The target was a transposase from Pseudomonadota.

Target sequence: MLRPTGWWLAVKPIDLRCGMDRLLVLVQTQFGRDGFDGAAYAFRNRSGTRLKVLCADAQGVWLCTRRLHRGQFVWPRAGAELFTVSTEQFEWLIAGVDWQRLSARIEDVPRLV

Starting minibinder sequence: HNIMIPVHVYPGITAQDMYDMSLAYLKAEGFSKKELERFIKMAQDDIAELEPLGNLSNNQKMEVQFIKIMVEVAEELKNQ

Every structure here was predicted, and every effect on binding was computed from those models rather than measured.

The first mutant was E63F, and predicted binding went down. In the starting design, E63 on the binder's third helix hydrogen-bonded to the backbone of target M20. Phenylalanine cannot make that bond, which may be why the mutant could not be placed reliably on the target. The starting design remained the current lead.

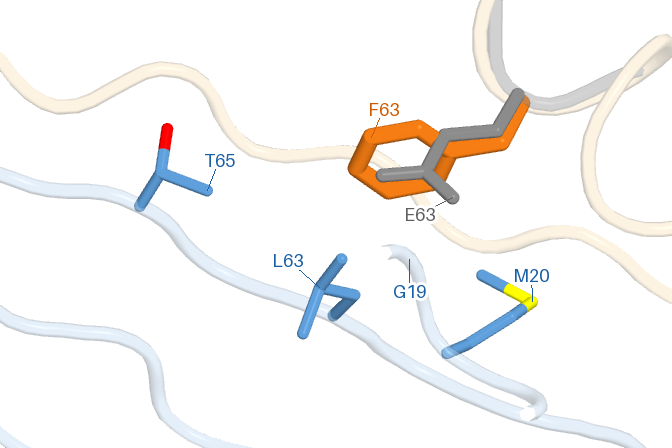
E63F overlaid on the earlier pose near target G19, M20, L63 and T65, with the old side chain gray, the new one orange and target residues blue. These views use one predicted model apiece and draw its polar contacts as dashes; the text follows the consensus of the predictions, so the two can differ.

Following L50V, the modelled complex showed essentially unchanged binding. L50, on the binder's second helix, rested against target C18, whereas the shorter valine made no lasting contact. Binder N59 meanwhile picked up target M20, so the lost contact was perhaps minor or offset. The change was not kept.

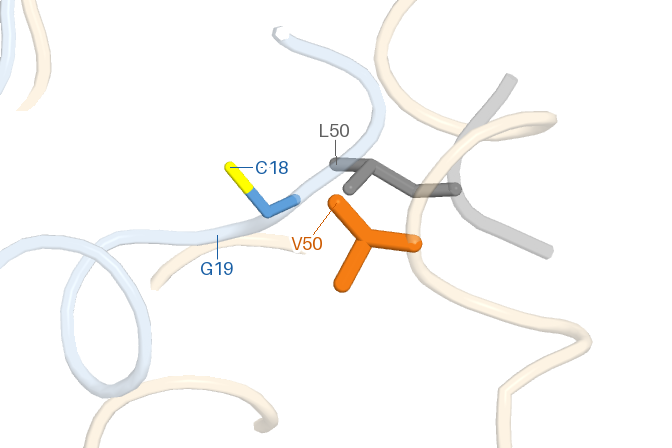
L50V beside target C18 and G19.

For I5K, the predicted strength of binding shrank. I5, on the binder's first strand, paired backbone to backbone with target T65, and with lysine no dependable pose emerged. Lysine has the same backbone groups, so the cause probably lay in trading a hydrophobic, strand-favoring side chain for a flexible, charged one.

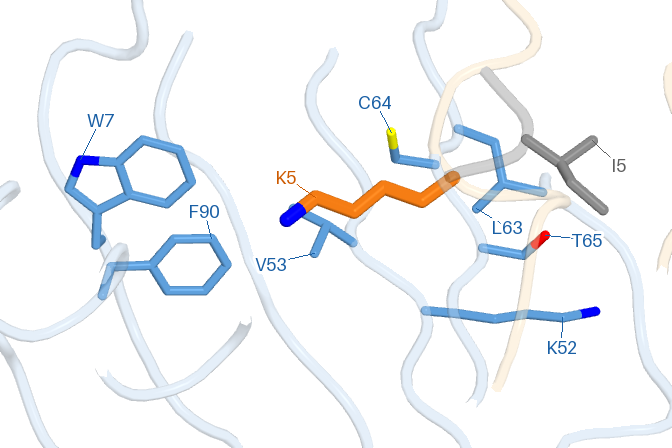
I5K overlaid on the earlier pose, with target W7, K52, L63, T65 and F90.

With E63M, computed binding went down, and the binder's position became uncertain. Methionine is much closer to glutamate in shape than phenylalanine is, but is a poor substitute in the hydrogen bond to the target's M20 backbone. That pointed to the missing carboxylate more than to bulk.

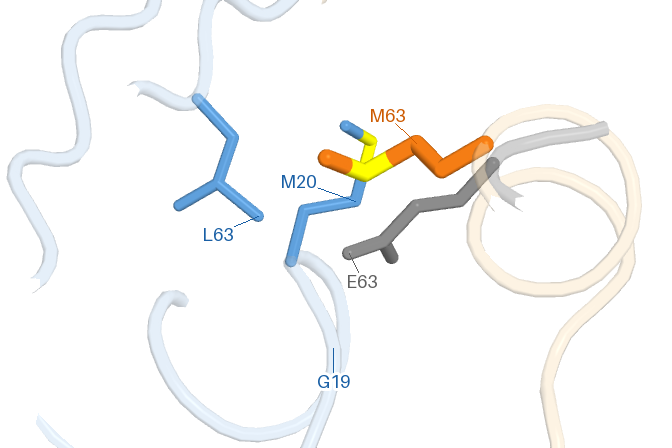
E63M overlaid on the earlier pose, with target G19, M20 and L63.

The double mutant I5D/V9M was predicted to bind less strongly than the current lead. Both changes fell on the binder's first strand, where I5 had paired with target T65, and V9 had paired with target V61 while touching M20. No clear binding mode remained, and the loss could not be assigned to either change.

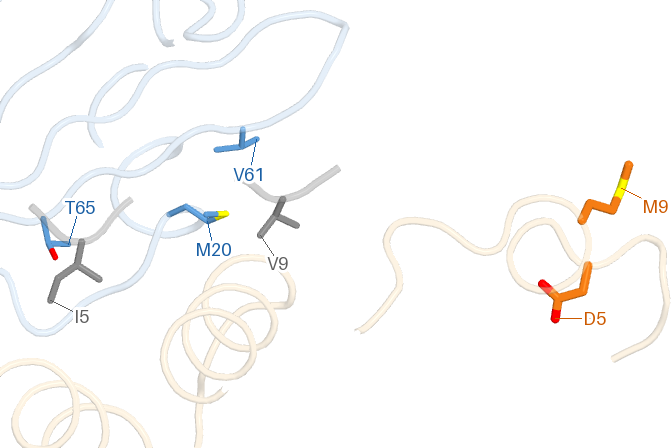
I5D/V9M overlaid on the earlier pose, with target M20, V61 and T65.

Once the binder acquired D46Q, the complex was expected to be more stable. On the second helix, D46 had formed a salt bridge with target R50 and a hydrogen bond with target T65. Glutamine gave up the bridge but kept the bond and also packed against T65, while binder E63 settled against target G19. The extra reach apparently mattered more than the charge. This mutant became the current lead.

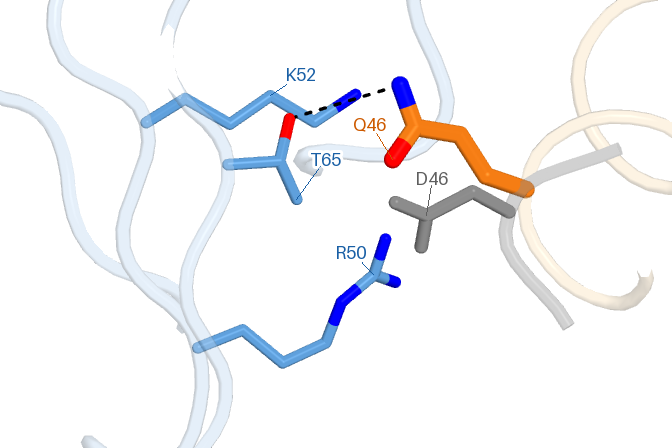
D46Q with target R50, K52 and T65.

Next came L50F/E63W, and predicted binding fell sharply. Large aromatics replaced both the leucine touching target C18 and the glutamate bonded to the target's M20 backbone, leaving no trustworthy pose. The earlier results at binder position 63 made tryptophan a suspect, though L50F was never tested alone.

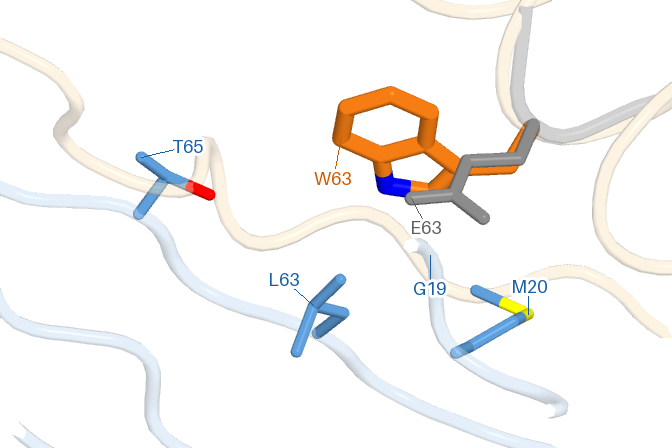
E63W overlaid on the earlier pose, with target G19, M20, L63 and T65.

Following N59L, the modelled complex showed improved binding. N59, on the binder's third helix, had hydrogen-bonded to target D21. Leucine instead lay against target M20, D21 and V61, and binder V7 also gained contact with M20. Covering the nonpolar M20 and V61 side chains plausibly outweighed the lost bond, and the change was carried forward.

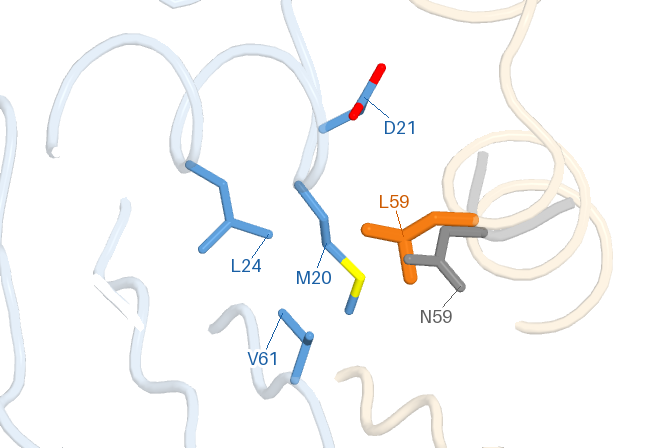
N59L with target M20, D21, L24 and V61.

For Q60E, the predicted strength of binding grew. Q60, also on the third helix, had only grazed target G19, D21 and R22. Glutamate packed against G19 and D21 and hydrogen-bonded to the backbone of D21 and R22. A target helix begins here, and the free amide groups of a first helical turn are natural partners for a carboxylate, which likely explained the gain. Binder N2 also gained packing against target R66, and Q60E joined the current lead.

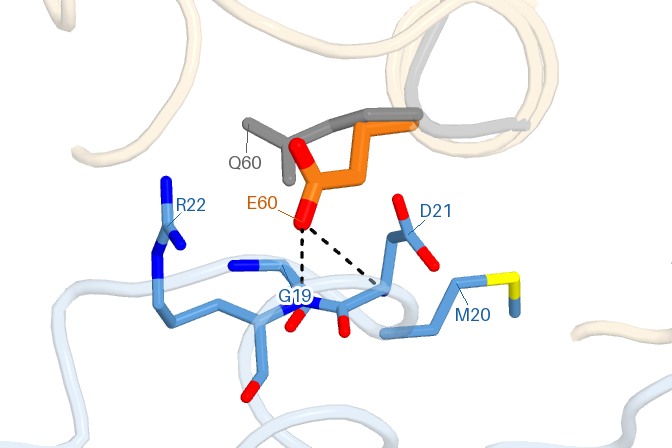
Q60E with target G19, M20, D21 and R22.

What happened with I3H/E63R was that computed binding dropped steeply, with no reliable placement of the binder. I3, in a binder loop, had only brushed target T65 and R66, whereas E63 had sat against target G19 and M20 and bonded to the M20 backbone. Reversing that charge seemed the likelier cause, but the two changes were not separated.

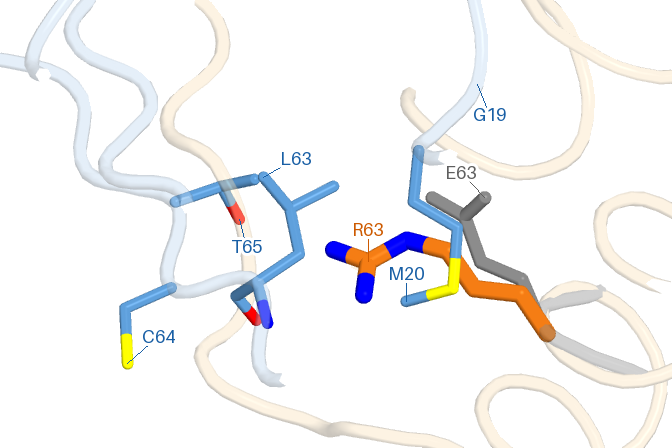
E63R overlaid on the earlier pose, with target G19, M20, L63, C64 and T65.

The Q46K mutant was predicted to bind far less strongly than the current lead. Glutamine had packed and hydrogen-bonded against target T65, while lysine yielded no convincing complex. With target R50 and K52 nearby, charge repulsion was a reasonable explanation.

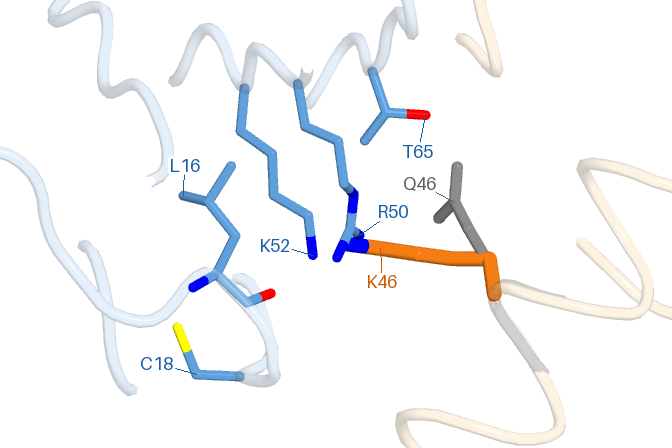
Q46K overlaid on the earlier pose, with target L16, C18, R50, K52 and T65.

With V9H in the binder, the complex was expected to be much less stable. The strand kept its backbone bond to target V61, but valine's packing against target M20 was gone. Binder E60 also lost its contact with target G19 and its bonds to the D21 and R22 backbone. The larger, more polar ring seemed to fit poorly enough to disturb the neighboring site.

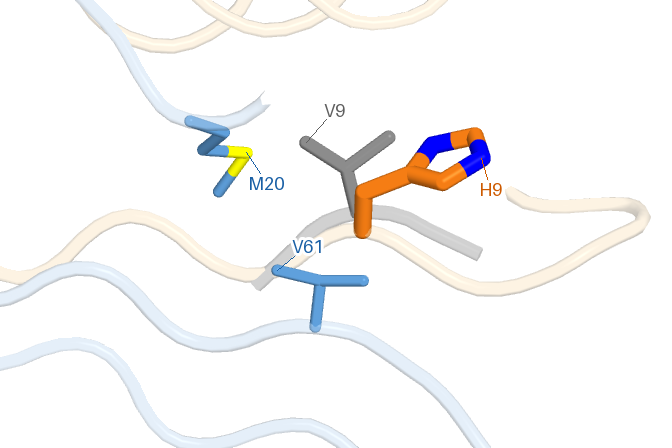
V9H with target M20 and V61.

Then came M42D/L59R, and predicted binding went up. On the second helix, binder position 42 exchanged packing against target R67 for a hydrogen bond to target H69. R59 lay against target M20, D21 and V61 and added a salt bridge to D21, its long aliphatic stem apparently doing leucine's job. Binder R38 also packed and hydrogen-bonded against H69, and binder Q46 switched its hydrogen bond from target T65 to R50. Neither change could be credited alone, and both entered the current lead.

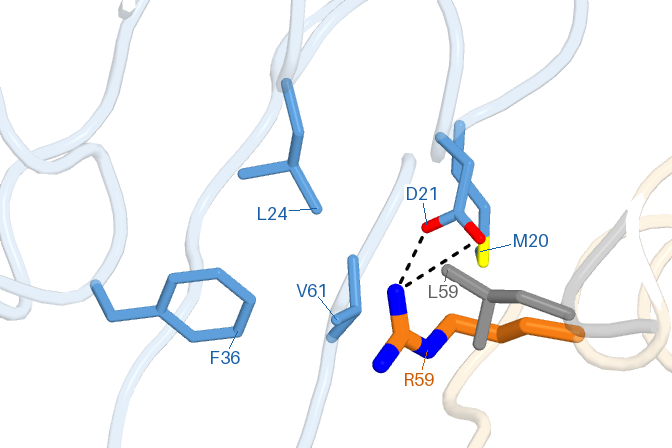
L59R with target M20, D21, L24, F36 and V61.

Following N2F, modelled binding was about the same. N2, in the binder's N-terminal loop, had hydrogen-bonded to target R66 and touched R66 and A95. Phenylalanine lost the bond but extended the packing to target I94. It looked like an even trade, and N2 stayed.

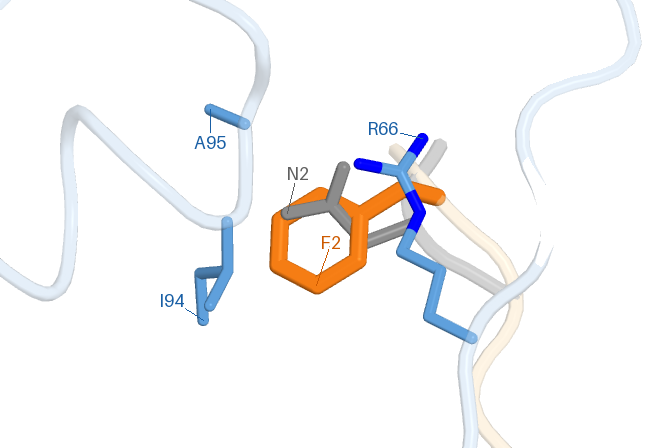
N2F with target R66, I94 and A95.

For H8S/E60R, the predicted strength of binding shrank greatly, and no well-defined pose remained. H8, on the binder's strand, had packed and hydrogen-bonded against target W62, and E60 had held the backbone of target D21 and R22. Serine offers little surface and arginine is a poor partner for backbone amide hydrogens, so either or both could have been responsible.

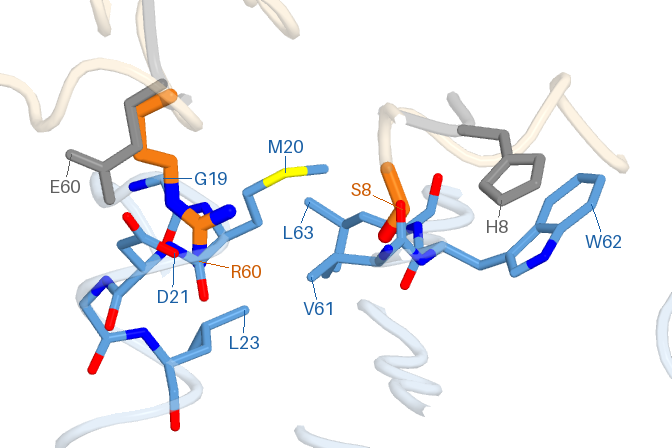
H8S/E60R overlaid on the earlier pose, with target G19 to L23 and V61 to L63.

With E60Q, computed binding went down markedly, and the binder could no longer be placed with confidence. This single change supported the idea that the bonds to the target's D21 and R22 backbone depended on a carboxylate. Earlier designs had docked with Q60, however, and the contacts did not explain why restoring it now cost so much.

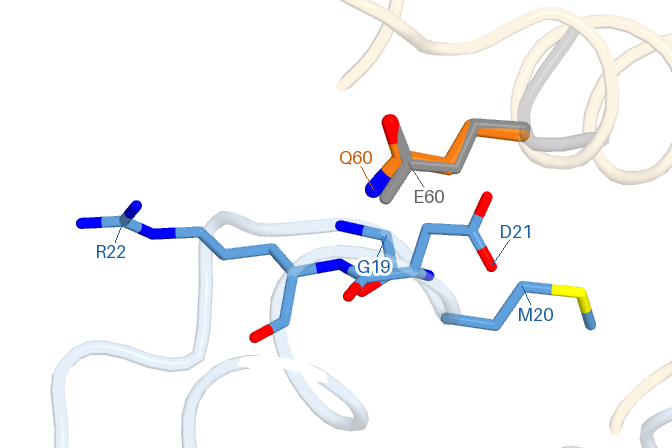
E60Q overlaid on the earlier pose, with target G19, M20, D21 and R22.

The Q46E mutant was predicted to bind about as strongly as the current lead. Glutamate replaced the hydrogen bond to target R50 with salt bridges to target R50, K52 and R67. Binder E49 also bridged to R67, while binder H8 lost its hydrogen bond to target W62. That loss, or the cost of stripping water from the charges, may have cancelled the new pairings. Q46 was retained.

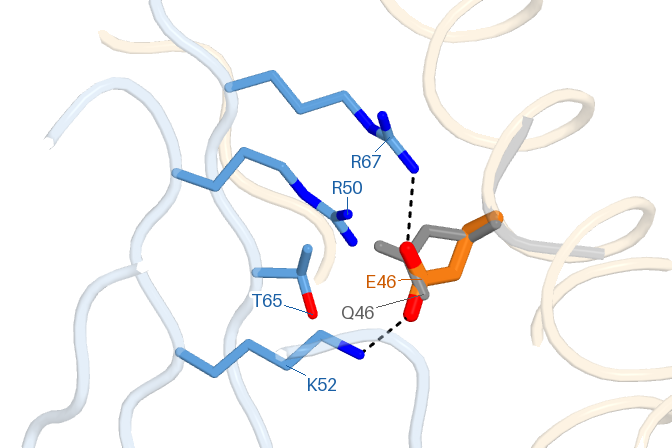
Q46E with target R50, K52, T65 and R67.

The best design of the series carried M42D/D46Q/N59R/Q60E relative to the start, and ranked far above it in predicted binding.

Final sequence: HNIMIPVHVYPGITAQDMYDMSLAYLKAEGFSKKELERFIKDAQDQIAELEPLGNLSNREKMEVQFIKIMVEVAEELKNQ

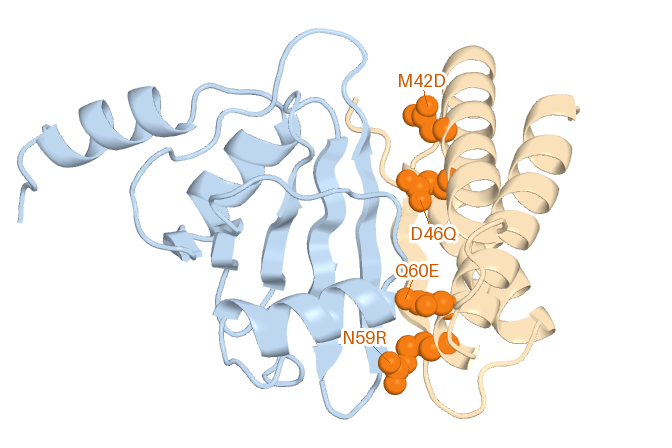
The whole final complex, with the target pale blue, the binder pale orange and the side chains that differ from the start as orange spheres.

Taken together, the predictions favored a binder strand that paired through I5, V7 and V9 with the backbone of target T65, L63 and V61. That strand did best with a hydrophobic residue at position 5 and a compact, nonpolar one at 9 against target M20. On the third helix, the models favored glutamates at binder positions 60 and 63, facing the backbone of target M20 to R22, and a side chain at 59 able to cover target M20 and V61, either leucine or, alongside D42, an arginine that also paired with target D21.

On the second helix, binder D45 and E49 met target R67 and R50, binder R38 and D42 met target H69, and position 46 was best served by the reach of glutamine or glutamate. Binder positions 2 and 50 tolerated phenylalanine and valine, respectively. The predictions argued against lysine at binder positions 5 and 46, histidine at 9, and giving up either carboxylate at 60 or 63.